# A nanobody against a microvirus nonstructural protein

Our target was a nonstructural protein from a microvirus, or possibly one domain of it. The site combined a helical face with a neighbouring patch of strands. The structures here were all modelled, so every effect on binding is a prediction and none is a measurement.

Target sequence: MNIYALKDEQASCWLPGTFMAPNDDTAMRSVSELALQQPNIPPFKYPDVFRIYKVGTFDEMHGFDFEQPLFVGTVEAVLDMALRRRKEYRAHFLETIQNANDADKEQKK

Starting nanobody: DVQLQASGGGSVQAGGSLRLSCVASQNIDRNFAPGWYRQVPGSQRERVALIFRGYTTYAGSVEGRFTISRDNAKNSIYLQMNNLKPEDSAVYYCRAVGPNDYWGQGTQVTVSS

Predicted starting complex, target first:
Amino acid sequence: MNIYALKDEQASCWLPGTFMAPNDDTAMRSVSELALQQPNIPPFKYPDVFRIYKVGTFDEMHGFDFEQPLFVGTVEAVLDMALRRRKEYRAHFLETIQNANDADKEQKK
Amino acid sequence: DVQLQASGGGSVQAGGSLRLSCVASQNIDRNFAPGWYRQVPGSQRERVALIFRGYTTYAGSVEGRFTISRDNAKNSIYLQMNNLKPEDSAVYYCRAVGPNDYWGQGTQVTVSS
């Protein structure tokens, strides 16, 4: 498990608390899901100044291992990517249904 | 430090095209979000386009007309601007946003009617 934290780069301070995810993609998804639930907390009011860092790892044998922070992305970029993925998924889903309907008509010939 | 050099601005008539280029002094990490911004005097900079992890995002006013791309082999970021309008006239800046913000020098785009 990786350990992640948010930093306000304008104030040069860390937001209290960490969260865990198995990889960066899952961590970014967790941030975007939290934005839907709590849009008025500082990372989502000022998404261009908050950044996501991997700050360590955890496993059951070695415990917590905090490391030099590794940049993952800005909150702004992560939210934009999540929105774009949703638009592409919706477009692909509608296209898939249309293709299935066309195939049904062809088979009924 | 990453240094960004923007170029490709100029004057064009409405309906025309321009291609902006931004060359980085070194490779831009995949976690950085390279993008293009523009500013009209007296206004705030607005985001025009962004790439993050292969996903592109555009301002609504330019979607369908502008295309952002990157070439990692050339350390370059491009903005292809088609069907230009007078309201697209601005100074255009490239940016690579990571732990730090890196900004290029502006390049002027002027679209005449």

I'll number both chains sequentially, without an antibody numbering scheme. Every replacement was in the nanobody and was made on the best design up to that point, the current lead.

On the target's helices, M28, A77, V78 and M81 formed a hydrophobic patch, bordered by acidic D24, D25, E76 and D80 and basic R84 and R85. Its strands offered R51, Y53 and the stretch from F71 to T74. The starting nanobody met the helices mainly through CDR2, with salt bridges from framework R47 and E63, while CDR1 and CDR3 reached the strands.

## CDR2 and the helical face

Let's begin with T57->S, which left predicted affinity about the same. The nanobody's T57 had rested against target D80, and serine, one methyl group smaller, only grazed it. That contact seemed to contribute little, and the starting design remained the current lead.

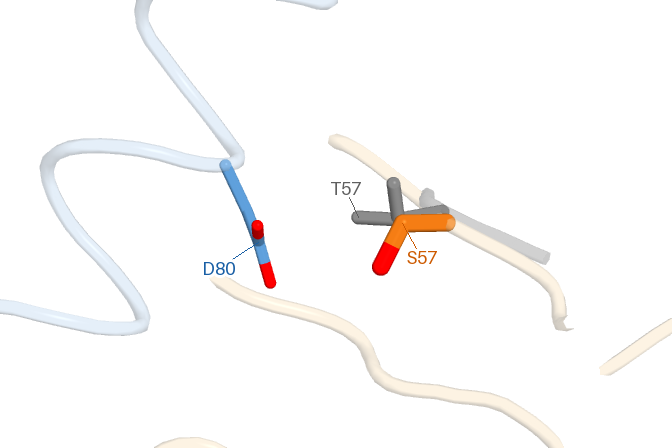
T57->S beside target D80, with the old side chain in gray, the new one in orange and target residues in blue. In every panel, a dashed line is a polar contact in that particular model; only those that persist from model to model count as bonds in the text.

With R53->L, predicted affinity decreased sharply. This CDR2 arginine had formed salt bridges with target D24 and D25 while lying against M28 and M81. Leucine offered hydrophobic surface but no charge, and less reach. The model could not place the variant reliably, so we could not tell which loss mattered.

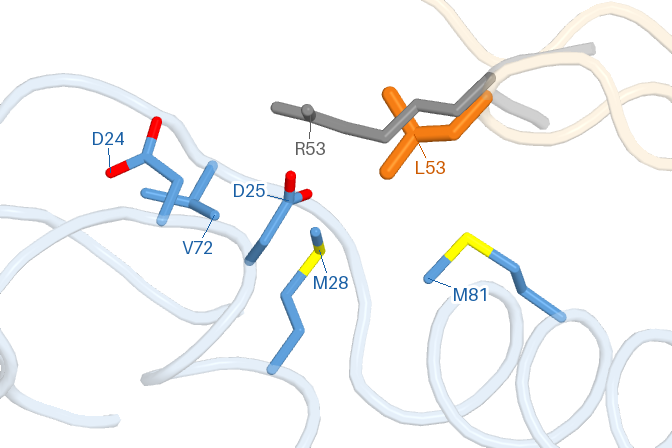
R53->L laid onto the earlier design's pose, with target D24, D25, M28, V72 and M81.

Next door, F52->W made the nanobody far less likely to bind, by the model. F52 had sat in the middle of the hydrophobic patch, touching target M28, G73, A77, V78 and M81. The larger indole may have been a poorer match, but no dependable pose emerged to show how.

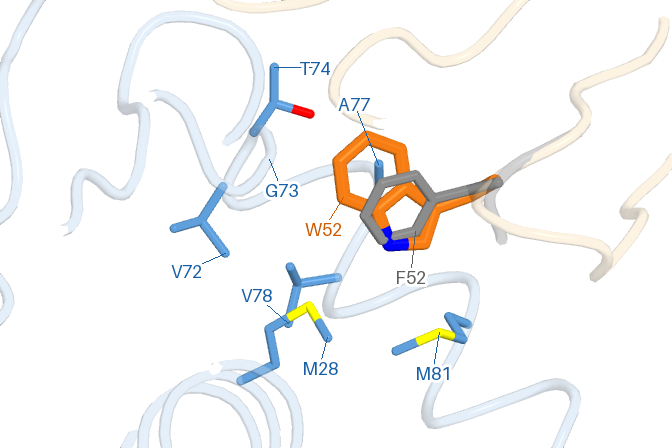
F52->W laid onto the earlier design's pose, with target M28, G73, A77, V78 and M81.

Pairing F52->I with N100->W was also far inferior by the score. Isoleucine removed the flat ring from that patch, while tryptophan added bulk in CDR3, where N100 had only brushed target R51. The pose was uncertain, and either replacement could have been responsible.

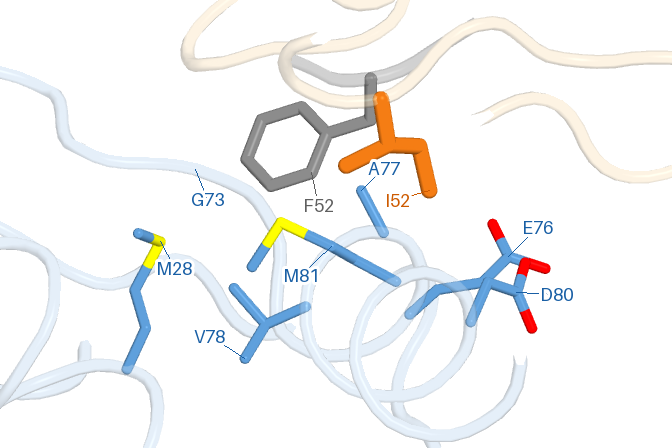
F52->I from the paired variant, laid onto the earlier design's pose, with target M28, A77, V78 and M81.

After T56->P, the modelled interaction got much weaker, again without a trustworthy pose. T56 had hardly reached target R84, so its contacts did not explain the result. Proline restricts the backbone and lacks an amide hydrogen, and it may have distorted CDR2.

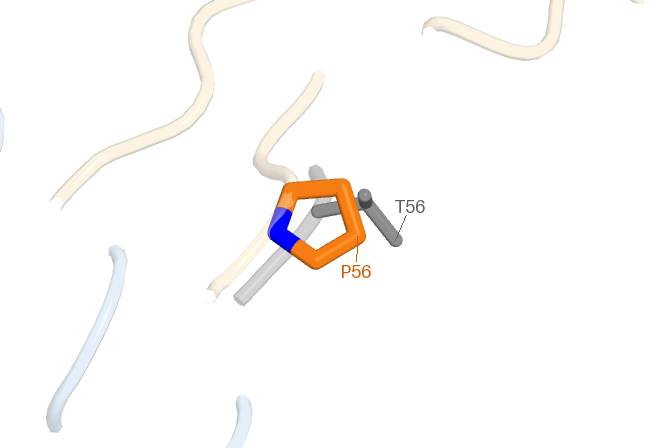
T56->P, with no target residue close enough to be drawn.

## Around target F71 and D80

In CDR1, F32->W together with A33->S increased predicted affinity, and this variant became the current lead. Tryptophan lay against target F71 as phenylalanine had, perhaps offering it more aromatic surface. Alanine had lightly touched target A77, and serine reached T74 as well. Neither replacement was tried alone, so the credit belonged to the pair.

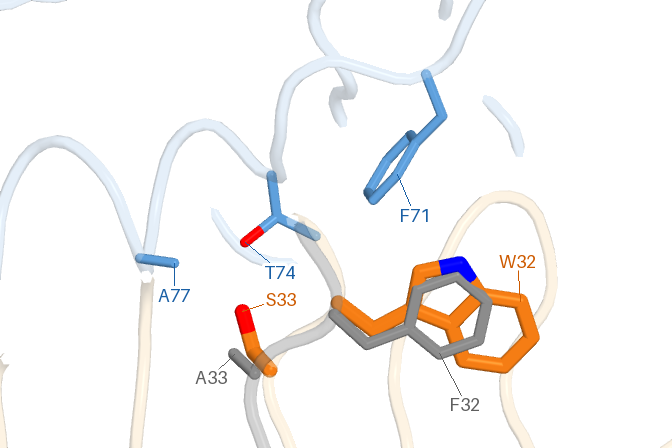
F32->W and A33->S with target F71, T74 and A77.

Predicted affinity was far lower for L50->F combined with R53->A. Phenylalanine kept the CDR2 leucine's contact with target A77 and added D80, although the nanobody's T57 lost its own contact there. Alanine gave up the arginine's links to target D24, D25 and M28, and just skimmed M81. Given the earlier leucine result, I suspect the shortening at position 53, though the new ring may have contributed.

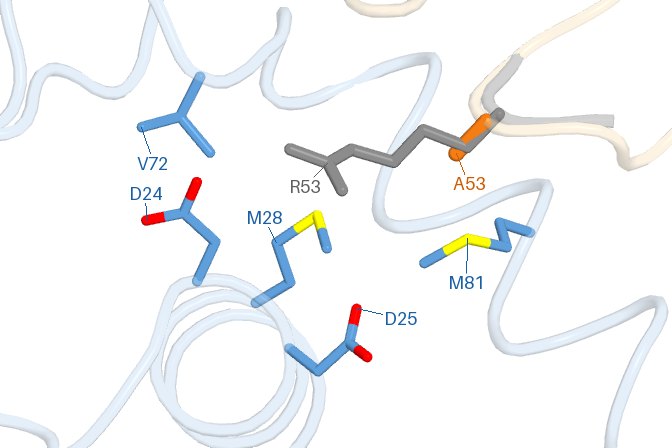
R53->A with target D24, D25, M28, V72 and M81.

Turning to CDR3, P99->F made the modelled interaction much weaker. Proline had nestled against target F71 while its backbone hydrogen-bonded to target R51. A large ring on a freer backbone might have upset both contacts, but the model found no convincing placement.

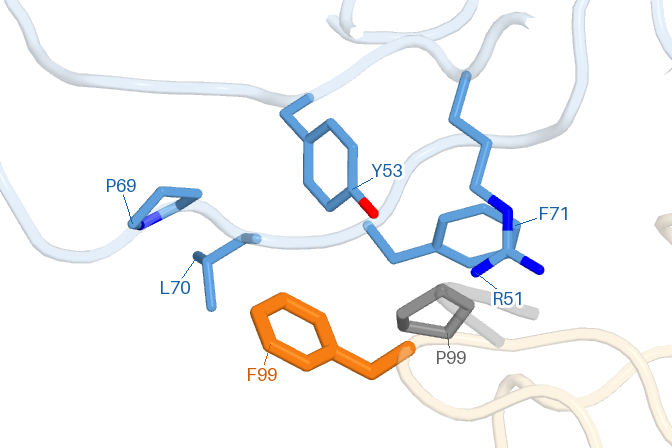
P99->F with target R51, Y53, P69, L70 and F71.

T57->S came up again, now on the current lead, and was once more about level by the score. Threonine's contact with target D80 gave way to light touches on D80 and R84. The methyl group appeared dispensable in both backgrounds, but the replacement was not carried forward.

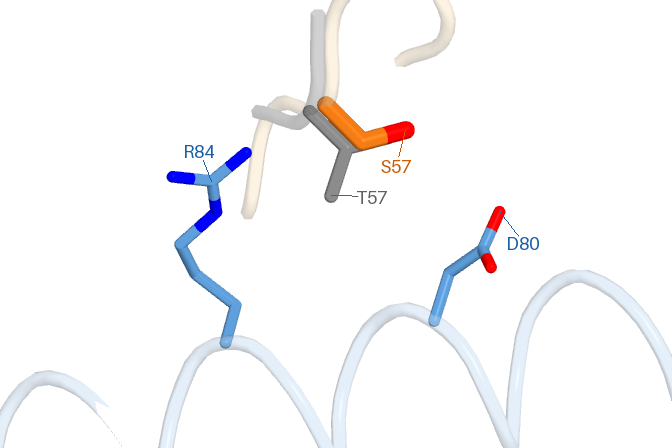
T57->S with target D80 and R84.

Y55->F likewise left predicted affinity essentially unchanged. The CDR2 tyrosine had lain along target M81, R84 and R85 and hydrogen-bonded to R85. Phenylalanine lost that bond and the R84 contact but stayed against M81 and R85, suggesting that the hydroxyl added little. The current lead kept its tyrosine.

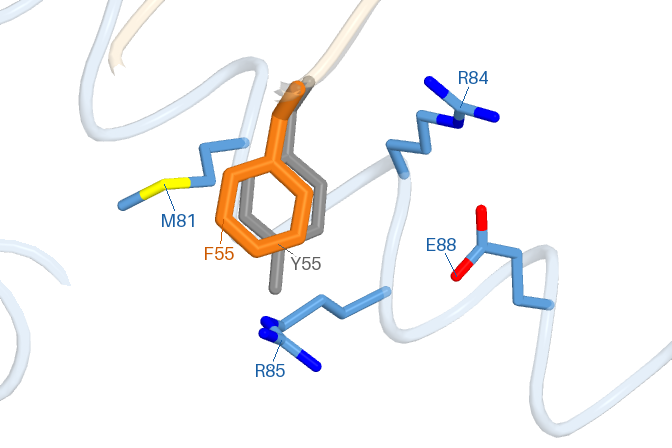
Y55->F with target M81, R84, R85 and E88.

## The strand edge and the hydrophobic patch

The variant with N31->L and D101->S was less likely to bind, by the model. In CDR1, N31 had hydrogen-bonded to the backbone of target F71 and rested against F71 and V72. Leucine's side chain could not make that bond, and it only grazed both residues. In CDR3, position 101 touched target R51 lightly before and after. Meanwhile, the nanobody's R53 traded its salt bridge with target D25 for a bond to the V72 backbone. Losing the asparagine's bond was a plausible cause, though it was not isolated.

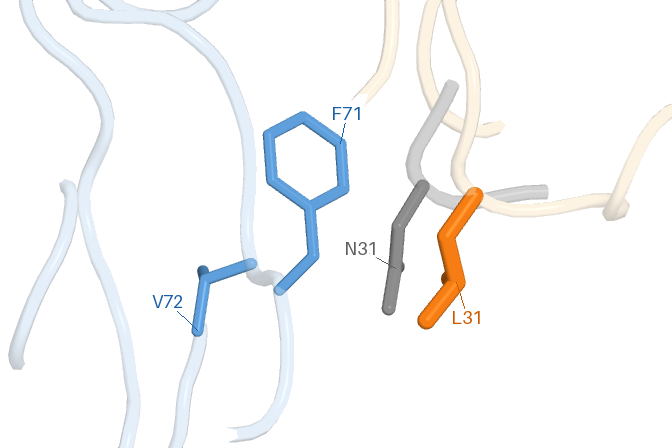
N31->L with target F71 and V72.

With F52->M and Y55->M together, predicted affinity fell steeply, and the pose could not be trusted. The two rings had covered the target from M28 and G73 across to R85. Methionines were still hydrophobic, but their flexible chains probably made poor substitutes for flat, rigid surfaces.

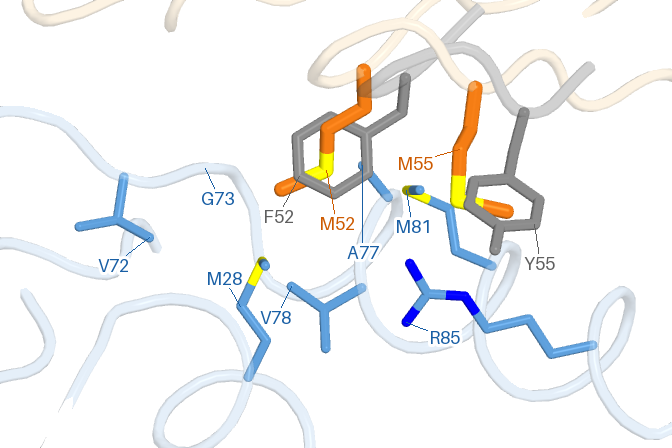
F52->M and Y55->M with target M28, A77, V78, M81 and R85.

G98->D was far inferior by the score. You might expect an aspartate to pair with target R51, but it only brushed F71, and the backbone hydrogen bond from this CDR3 glycine to R51 disappeared. New contacts, from the nanobody's T57 to target D80 and its P99 to target Y53, did not compensate. The loop may have needed glycine's small size or backbone freedom.

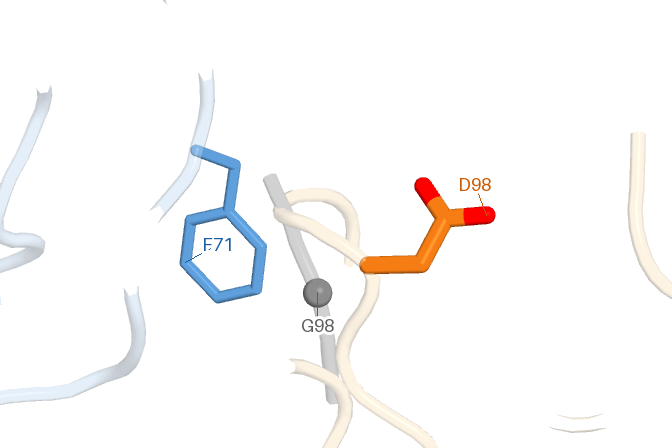
G98->D beside target F71.

P34->L, at the end of CDR1, made the modelled interaction stronger and became the current lead. Neither proline nor leucine consistently touched the target, and the contact changes lay elsewhere. The nanobody's L50 gained target D80, and its N31 lost target V72. Its R53 hydrogen-bonded to the V72 backbone and gave up both salt bridges, so those were apparently not essential. Leucine may have acted on the nanobody's own packing or loop shape, since the contacts alone did not explain the gain.

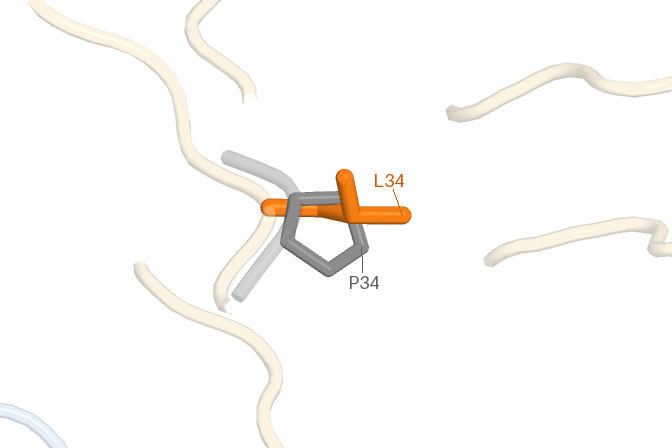
P34->L, with no target residue near enough to be drawn.

On this background, F52->W with Y55->Q decreased predicted affinity. This time tryptophan reached the same target residues as phenylalanine, so it could be accommodated. Glutamine kept M81 and hydrogen-bonded to target R84 and R85, but lost the tyrosine's nonpolar contact with those arginines. The nanobody's L50 shifted from target D80 to M81, its R53 from the V72 backbone to D25, and its N31 regained V72. The extra polar bonds did not rescue the pair, and either replacement could have carried the cost.

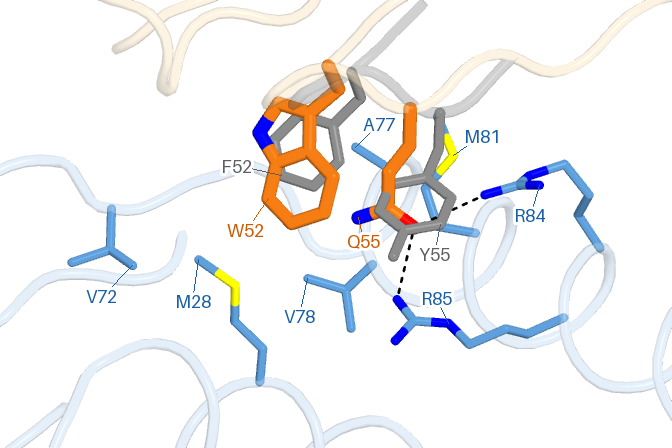
F52->W and Y55->Q with target M28, A77, V78, M81, R84 and R85.

## CDR3 and its base

R95->Y gave a lower predicted affinity. At the base of CDR3, arginine had just reached target E76, whereas tyrosine made no lasting contact. The nanobody's D101 gained a salt bridge with target R51, but its L50 came away from target A77 and D80. The arginine may have helped seat the nanobody against this acidic helix.

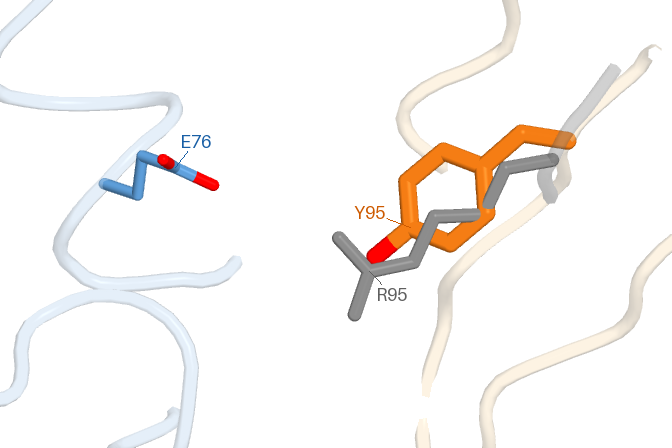
R95->Y near target E76.

Combining S33->G with P99->R was inferior by the score. Glycine lost the serine's light contacts with target T74 and A77. Arginine left the proline's place against target F71, lay on Y53, and made hydrogen bonds to the P69 backbone and, through its own backbone, to R51. The nanobody's R53 also recovered target D24. These additions evidently did not offset the losses, though we could not separate the two replacements.

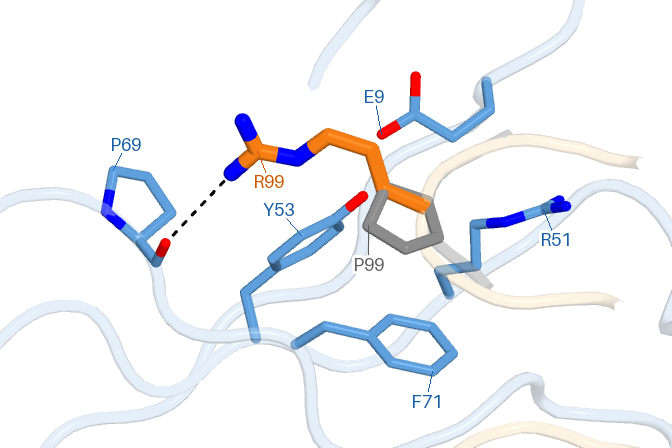
P99->R with target E9, R51, Y53, P69 and F71.

R95->K with P99->L made the nanobody much less likely to bind, by the model. Lysine kept the charge but lost the faint contact with target E76, and leucine rested on target Y53 instead of F71. Salt bridges returned from the nanobody's R53 to target D24 and from its D101 to target R51. Every variant lacking P99 had fared worse, which suggested a role for proline, although position 95 could have shared the blame.

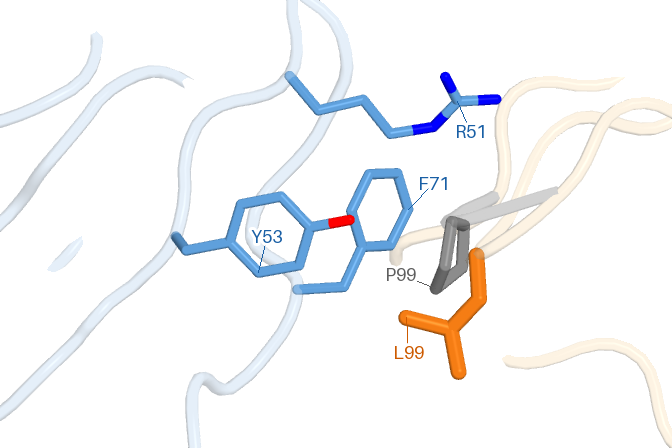
P99->L with target R51, Y53 and F71.

## The interface as a whole

The best design carried F32->W, A33->S and P34->L, three consecutive replacements in CDR1. Its predicted affinity was far higher than at the start, and its interface was modelled with moderate confidence.

Final nanobody: DVQLQASGGGSVQAGGSLRLSCVASQNIDRNWSLGWYRQVPGSQRERVALIFRGYTTYAGSVEGRFTISRDNAKNSIYLQMNNLKPEDSAVYYCRAVGPNDYWGQGTQVTVSS

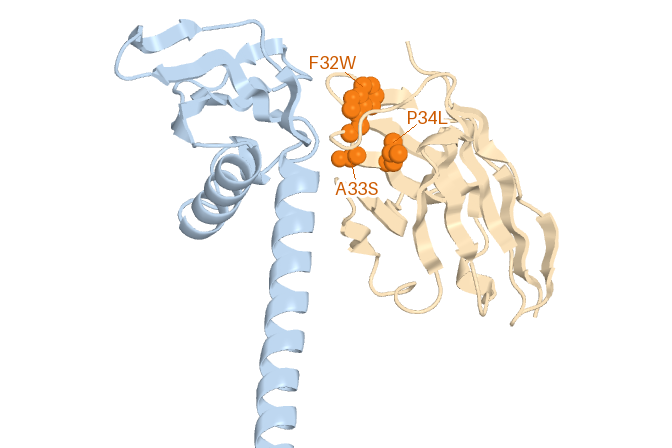
The whole final complex, with the target in pale blue, the nanobody in pale orange and side chains that differ from the start as orange spheres.

So what did the predictions favor? On the helices, they favored phenylalanine at nanobody position 52, covering the patch around target M28, A77, V78 and M81. Position 55 did best with an aromatic ring along target M81 and R85, with or without a hydroxyl. Position 53 did best with a long arginine, even when it bonded to the target backbone instead of the acids. The nanobody's R47 and L50 stayed against the helix carrying target E76, A77 and D80, and position 57 accepted threonine or serine.

On the strands, the predictions favored surrounding target F71 with the nanobody's N31, W32 and P99, with S33 and L34 following in CDR1. In CDR3, they favored glycine at 98 for its backbone bond to target R51, and arginine at 95. They went against proline at 56, shorter side chains at 53, and variants that replaced F52, G98 or P99, even where those replacements brought extra hydrogen bonds or salt bridges.